# A minibinder against a Perkinsus membrane steroid-binding protein

The binder covered a patch of helices and loops on a putative membrane steroid-binding protein from Perkinsus, where aromatic and aliphatic side chains lay among polar and charged ones. The target sequence may represent just one domain. The 90-residue minibinder faced this surface with its first two helices and the loop between them. All structures and binding effects described here were computed, and none was measured.

Target sequence: MYMGLKGKVYDVTKSPMLGVPGEHYAKIWAGKDCTVSMCLLSLKAEDANRTDWDAIQKEKPQYRKTLLSWVKHFHDKYPVVGYVEEYITDGRDLEAEDKQDWIEIEEIEKAKAAEKAAILEKNRKEAAAKKTAAK

Starting binder: QEPDWARTRALAREILDFLEHAVDIASEDDRGRLFRVADDYLELLAEAFPRFDRRVARRFKRFRRRVRRTGLTRRDLEKFVELVRRALDR

The two are predicted to dock like this:
């Protein structure tokens, strides 16, 4: 069971959600490119075959950030087994794109970690304040 | 009691992982988008729970009804995700 995401083909055979033919989200994405679906957070079948990847990422900065967050999620869970032919056309430099993507992914992950750390620090201060006030 | 307990846990875990990523991505200013995405993933998750734990299934139905009535906040979803994770670890 294969899925395309941002130029790569992932083997999702072991996924209980994606790898069971005709069930769950395999109905929508099995054997298809889900790049636009992941940009839009869309579960609509009509979005699973779109190839306007670059245009969609330009519509809102959030769409590229969304896509790259899903790229990391897939990379962490599923092996890459190939490349999407339509993504390779017109002499794209996939190696350069991949390097840039992973730089941005690291920035996204750092920002998430910093936000989580700030929330935990705020919660720690509030708990300490309640403890002092209860005296 | 179901021979599929390990498969049901794996399915529920993956649905939760996808749901958490969707929530992390969705902004607070886009509640309509967050609600639609969350409801879709919650529907998939509901399919996993009635097979193995009726008490969790009842709490899940109550949570979905509340979400549909009042909408979804990030905090509500985080609380529900924690509830489901605890149930899966038992």
């Amino acid at each position: 069971m294969y899925m395309g995401l941002k130029g790569k083909v992932y083997d999702v055979t072991k996924s209980p959600m994606l790898g069971v033919p005709g069930e769950h989200y395999a109905k929508i994405w099995a054997g298809k490119d889900c790049t636009v679906s992941m940009c839009l957070l869309s579960l609509k079948a009509e979005d699973a075959n779109r190839t306007d990847w670059d245009a969609i990422q330009k519509e809102k900065p959030q769409y590229r950030k969304t896509l790259l967050s899903w790229v990391k999620h897939f990379h962490d869970k599923y092996p890459v087994v190939g490349y999407v032919e339509e993504y390779i056309t017109d002499g794209r430099d996939l190696e350069a794109e991949d390097k840039q993507d992973w730089i941005e992914i690291e920035e996204i992950e750092k920002a998430k970690a910093a936000e989580k750390a700030a929330i935990l620090e705020k919660n720690r201060k509030e708990a300490a304040a309640k403890k002092t006030a209860a005296k | 009691q179901e021979p599929d307990w390990a498969r049901t846990r794996a399915l529920a875990r993956e649905i939760l992982d996808f749901l958490e990523h969707a929530v992390d991505i969705a902004s607070e200013d886009d509640r309509g988008r967050l609600f639609r995405v969350a409801d879709d993933y919650l529907e998939l998750l509901a399919e996993a729970f009635p097979r193995f734990d009726r008490r969790v299934a009842r709490r899940f139905k109550r949570f979905r009804r509340r979400v549909r009535r009042t909408g979804l906040t990030r905090r509500d979803l985080e609380k529900f995700v924690e509830l489901v994770r605890r149930a899966l670890d038992r």

A script chose the mutations, all in the binder. Each mutant was made from, and compared with, the working design, meaning the best one up to that point.

## The connecting loop and second helix

The mutant combining D30Q and E47D was computed to be favorable. In the binder's loop, Asp30 had made no lasting contact, whereas Gln30 rested against target Leu41. A longer, neutral side chain plausibly suited that greasy neighbor. On the second helix, Asp47 gave up the faint contact of Glu47 with target His24. Binder Asp29 also gained a salt bridge to target Lys60, while binder Arg7 lost one to target Glu23. Neither mutation could be credited alone, and both were carried forward.

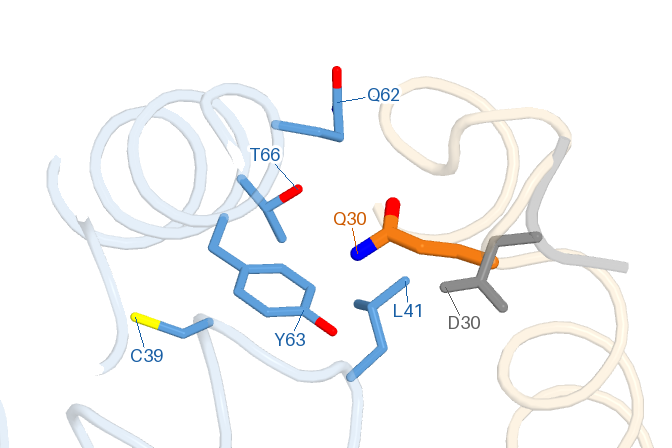
D30Q near target Cys39, Leu41, Tyr63 and Thr66, with the old binder laid onto the new pose, the old side chain gray, the new one orange and target residues blue. These views use one predicted model apiece and draw its polar contacts as dashes; some don't hold up in repeat predictions, and the text doesn't count them.

With D40Q and L44D, both on the second helix, the modelled interface improved. Gln40 lay against target Leu43, as Asp40 had. Asp44 kept the contact Leu44 had made with target Tyr25 and added a hydrogen bond, which suggested that this tyrosine welcomed a polar partner. Binder Asp29 also gained contacts with target Gln62 and Tyr63. Both mutations joined the working design, their separate contributions unresolved.

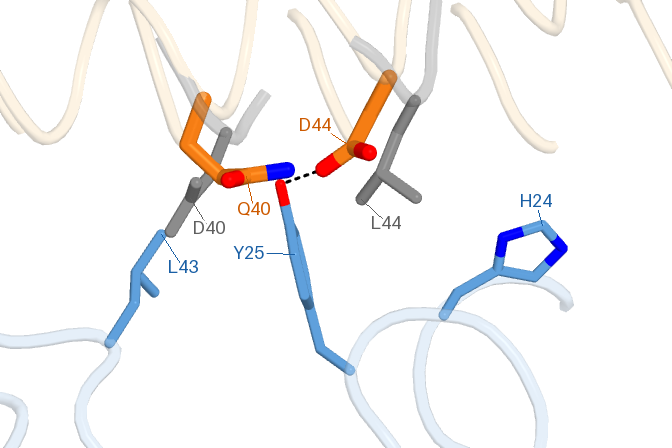
D40Q and L44D beside target His24, Tyr25 and Leu43.

Pairing the reversions Q30D and D44L made the modelled interaction weaker. In the working design, Gln30 had hydrogen-bonded to target Thr66 and the backbone of target Cys39, while touching target Leu41 and Tyr63. Asp30 only grazed target Gln62. Leu44 could not hydrogen-bond to target Tyr25, and binder Asp29 lost its partners too. The lost polar contacts offered a likely explanation, and Gln30 and Asp44 stayed.

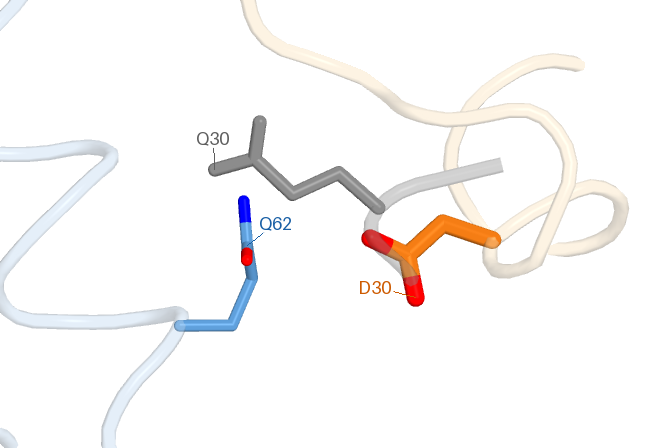
Q30D near target Gln62, with the old binder laid onto the new pose.

## The first helix and the adjoining loop

H21P was computed to be strongly unfavorable. His21, on the first helix, had lain against target Ser69, Trp70 and His73 and hydrogen-bonded to the Ser69 backbone. The mutant could not be placed reliably on the target. Proline lacked histidine's hydrogen-bonding ring and probably distorted the helix as well.

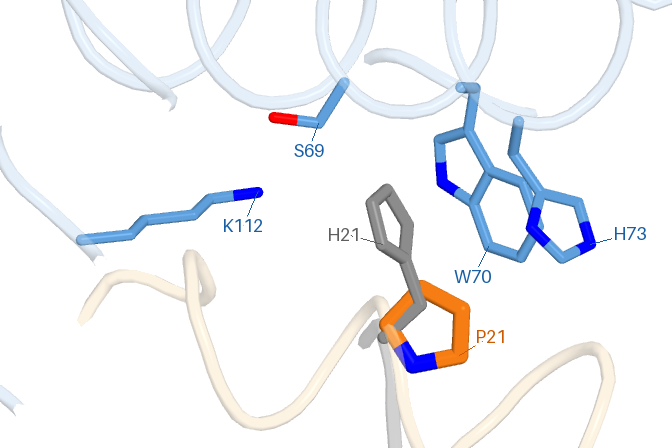
H21P with target Ser69, Trp70 and His73.

Under E14M and A22K, the modelled interface deteriorated sharply. Glu14 had hydrogen-bonded to target Ser15, Tyr78 and the Met17 backbone, a role methionine was poorly equipped to fill. Ala22 had only brushed target Leu41 and Trp70, an awkward setting for a long, charged lysine. No dependable binding mode emerged, and either mutation could have been responsible.

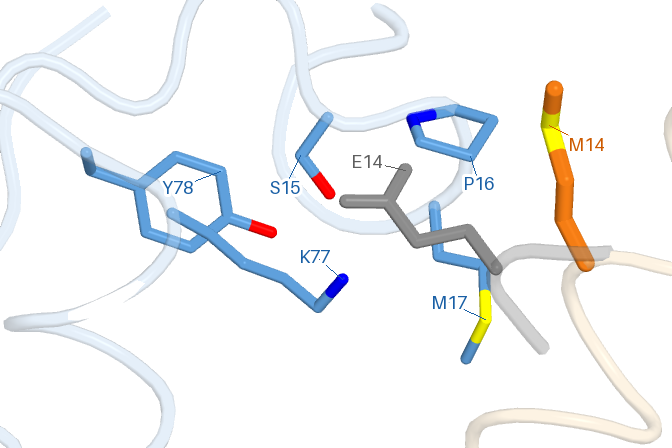
E14M with target Ser15, Met17, Lys77 and Tyr78.

The loop mutation D29E made the modelled interaction much stronger. Like Asp29, Glu29 formed a salt bridge to target Lys60 and a hydrogen bond to target Gln62, but it lay against Gln62 and gave up the contacts with target Tyr63. The extra methylene may have let the acid reach its partners more comfortably, although the contacts alone did not explain so large a gain. Glu29 entered the working design.

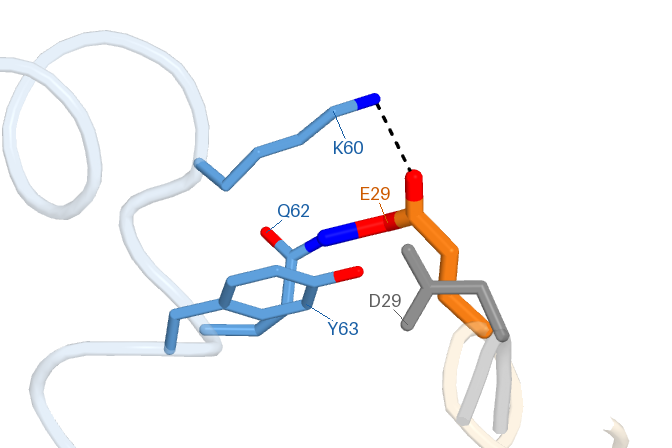
D29E with target Lys60, Gln62 and Tyr63.

## The hydrophobic contacts and target Tyr25

V37A proved highly unfavorable in the calculations. Val37, on the second helix, had touched both target Leu41 and Leu43, while alanine reached only Leu43. In the binder's loop, Glu29 lost its hydrogen bond to target Gln62, and Gln30 its packing against target Thr66. Valine's branched side chain apparently filled space that helped seat this whole region.

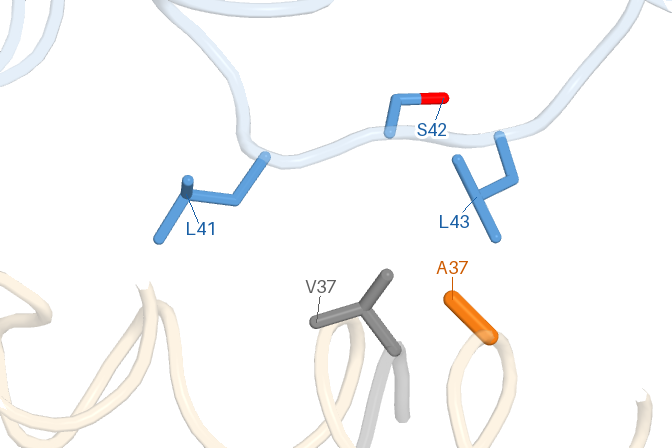
V37A with target Leu41, Ser42 and Leu43.

Combining F18M with D44L left the modelled interaction far weaker. Phe18, on the first helix, had nestled among target Met17, Trp70, His73 and Phe74, a largely aromatic pocket that flexible methionine might fill less well. Leu44 meanwhile removed the group that bonded to target Tyr25. The predicted placement was too uncertain to reveal new contacts or divide the blame.

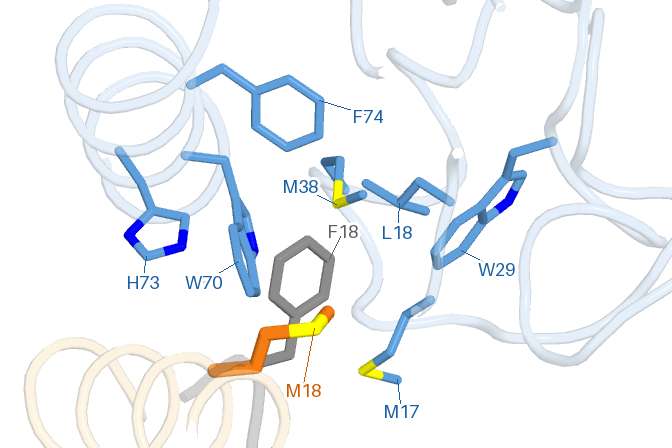
F18M with target Met17, Trp70, His73 and Phe74.

When S27G accompanied D44L, the modelled interface deteriorated badly. Serine and glycine at this loop position both just skimmed target Gln62, and Leu44 touched target Tyr25 without a hydrogen bond. Binder Glu29 lost its bond to target Gln62, and binder Tyr41 left target Leu43. Glycine may also have loosened the loop. Gains elsewhere, including a backbone hydrogen bond from binder Ile25 to target Gln62, did not compensate.

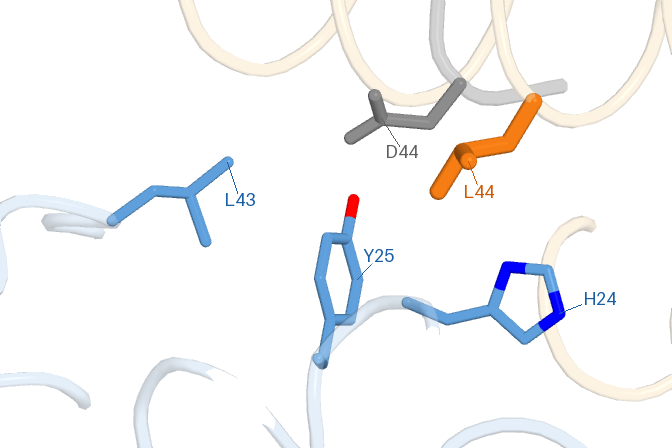
D44L with target His24, Tyr25 and Leu43.

## Around target Met17 and Lys77

E14D was computed to be very unfavorable. Asp14 kept the hydrogen bonds to target Ser15 and the Met17 backbone and gained a salt bridge to target Lys77, but it no longer reached target Tyr78. Binder Phe18 shifted from target His73 and Phe74 toward target Tyr25 and Trp29, and binder Glu29 lost its salt bridge. The shorter acid seemed to pull the helix out of position, so preserving the charge was not enough.

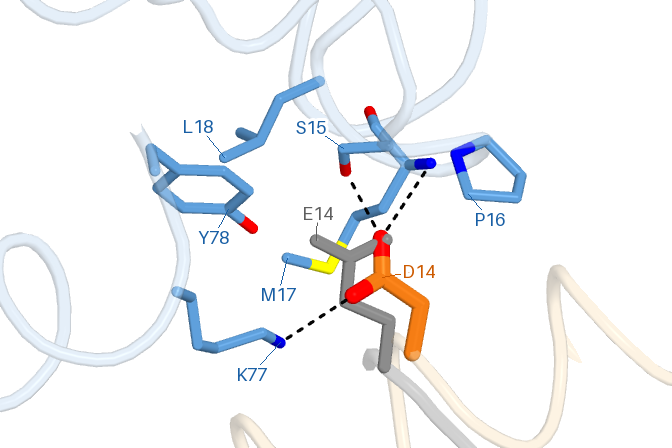
E14D with target Ser15, Met17, Lys77 and Tyr78.

The modelled interaction weakened greatly with L11Y and E14N. Leu11, on the first helix, had fitted against target Pro16, Met17 and His24, where tyrosine may have been too bulky. Asn14 lacked glutamate's reach, as aspartate had, and also its charge. Without a trustworthy model of the complex, both explanations remained conjecture.

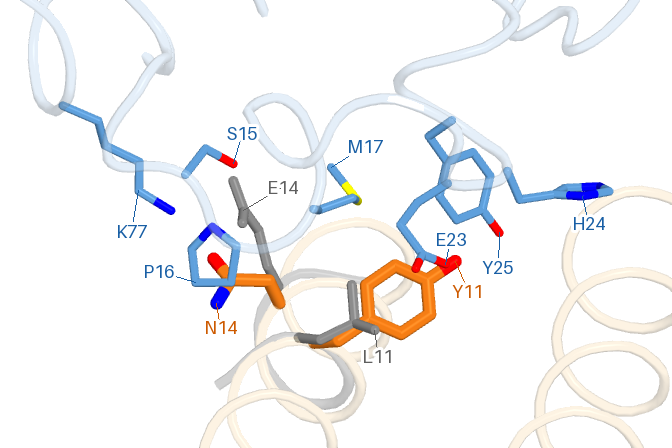
L11Y and E14N with target Ser15, Pro16, Met17 and His24.

A6R together with D44L caused a large deterioration of the modelled interface. Neither Ala6 nor Arg6, early in the first helix, engaged the target steadily. Leu44 again lacked the hydrogen bond to target Tyr25, while binder Glu29 and Gln30 lost theirs to target Gln62 and the Cys39 backbone, respectively. New salt bridges to target Lys77 and Lys116 did not rescue it. Position 44 was the likelier cause, though an indirect effect of arginine remained possible.

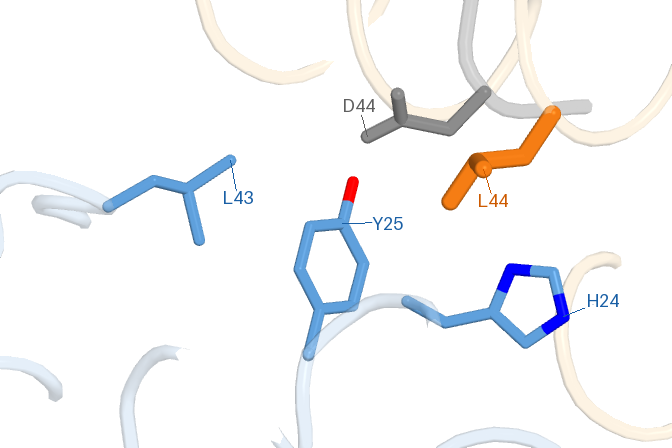
D44L beside target Tyr25, with His24 and Leu43 also drawn.

## The target Trp70 face and the interface margins

The pair H21L and L34K was computed to be markedly unfavorable. Leu21 retained histidine's neighbors, target Ser69, Trp70 and His73, but not its hydrogen bond. On the second helix, Lys34 made fuller contact with target Leu41 than Leu34 had, though it brought a charge near that greasy side chain. Binder Glu14 lost its bonds to target Tyr78 and the Met17 backbone, and binder Phe18 left target His73.

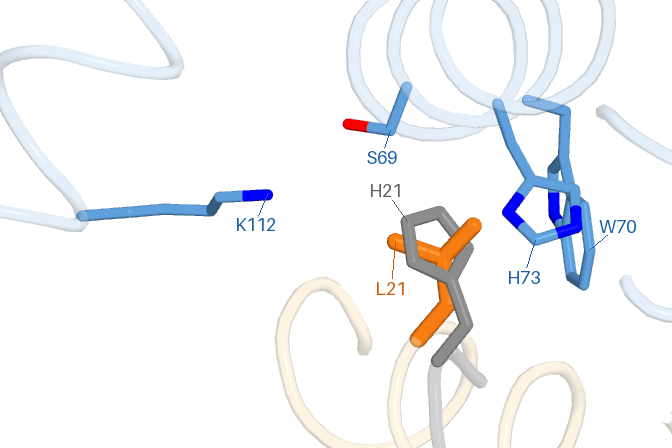
H21L with target Ser69, Trp70 and His73.

H21L by itself made the modelled interaction much weaker. Leucine again touched the same target residues without bonding to the Ser69 backbone, and binder Phe18 traded target His73 for target Trp29. This mutation was therefore sufficient for a large loss. Histidine probably positioned the helix through its flat ring and hydrogen bond, neither of which leucine or proline could supply.

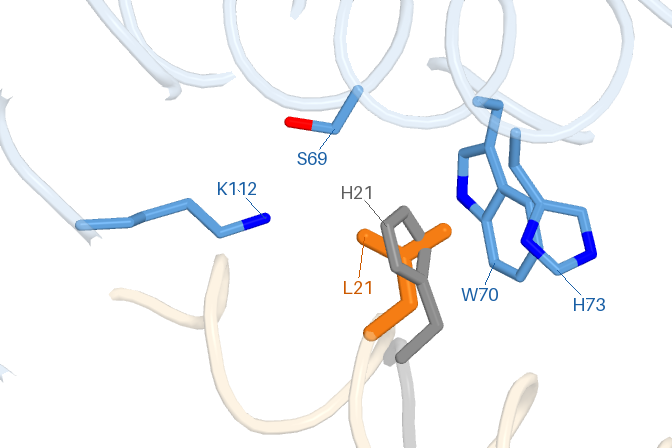
H21L as a single mutation, with target Ser69, Trp70, His73 and Lys112.

With E29F and D44I, the modelled interface deteriorated severely. Phe29 lay against target Lys65, abandoning the salt bridge to target Lys60 and the hydrogen bond to target Gln62. Ile44, like leucine, touched target Tyr25 without bonding to it, and binder Val37 lost target Leu43. Hydrophobic contact appeared a poor substitute for these polar links, although the mutations were not separated.

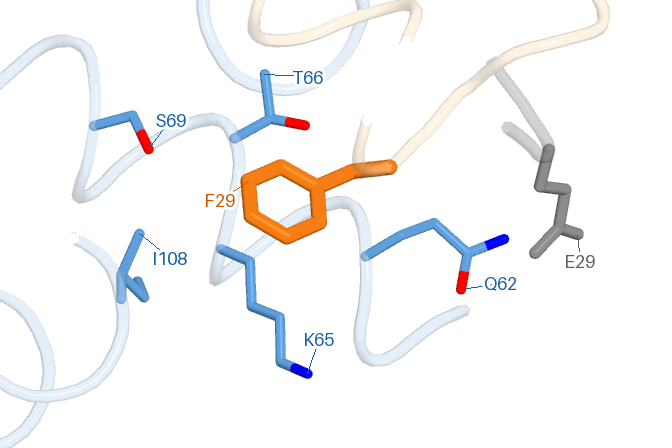
E29F near target Gln62, Lys65 and Thr66, with the old binder laid onto the new pose.

W5R plus D44L came out as strongly unfavorable in the models. Neither Trp5 nor Arg5, near the start of the first helix, held a target contact. Leu44 touched target His24 and Tyr25 but made no hydrogen bond, and binder Tyr41 lost target Leu43. This again pointed toward Asp44, although removing tryptophan could have disturbed the binder's own fold.

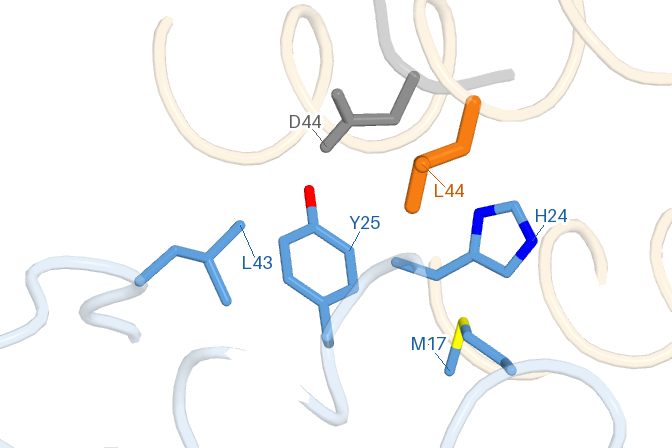
D44L with target Met17, His24, Tyr25 and Leu43.

F18Q weakened the modelled interaction drastically. It replaced the ring that had sat among target Met17, Trp70, His73 and Phe74 with a polar amide, and no convincing bound arrangement was found. Here the loss belonged to position 18 alone, suggesting that the pocket needed a large nonpolar side chain, probably an aromatic one.

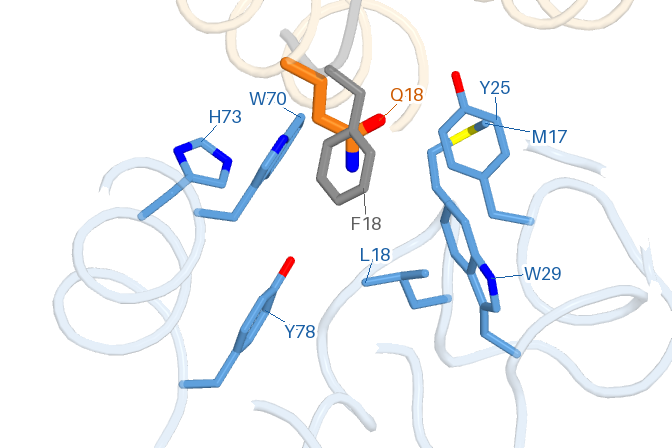
F18Q with target Met17, Trp29, Trp70 and His73.

## The interface as a whole

The best design was the D29E mutant, which also carried D30Q, D40Q, L44D and E47D. Its predicted interaction was much stronger than that of the starting binder, and its interface was modelled with confidence.

Final binder: QEPDWARTRALAREILDFLEHAVDIASEEQRGRLFRVADQYLEDLADAFPRFDRRVARRFKRFRRRVRRTGLTRRDLEKFVELVRRALDR

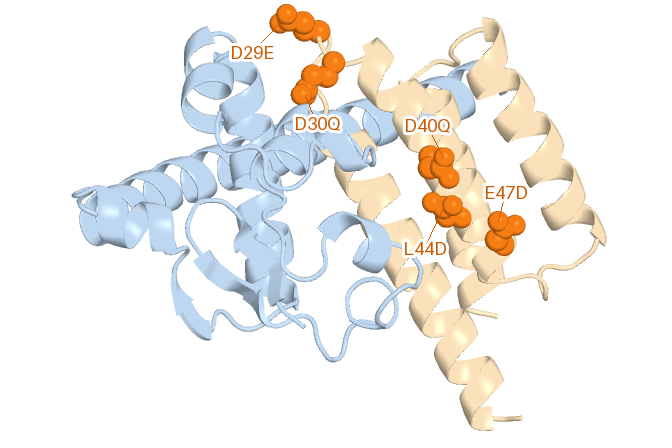
The whole final complex, with the target pale blue, the binder pale orange and the side chains that differ from the start as orange spheres.

On the binder's first helix, the predictions favored Phe18 in the pocket by target Trp70, flanked by Glu14 reaching target Ser15 and Tyr78, and His21 bonding to the target Ser69 backbone. Binder Leu11, Ile15 and Ile25 added hydrophobic contact, and Asp17 paired with target Lys77, though none of these was tested alone.

In the loop, the models favored glutamate at position 29 for target Lys60 and Gln62, and glutamine at 30 for target Cys39 and Thr66. On the second helix, they favored valine at 37 against target Leu41 and Leu43, and aspartate at 44 bonding to target Tyr25. The evidence for positions 30 and 44 came only from paired mutations.

The predictions argued against shortening the acids at 14 and 29, shrinking Val37, making position 18 polar, or putting proline or leucine at 21. Hydrophobic residues at 44 also consistently accompanied losses. Overall, they favored a snug hydrophobic center bordered by polar side chains long enough to reach specific partners.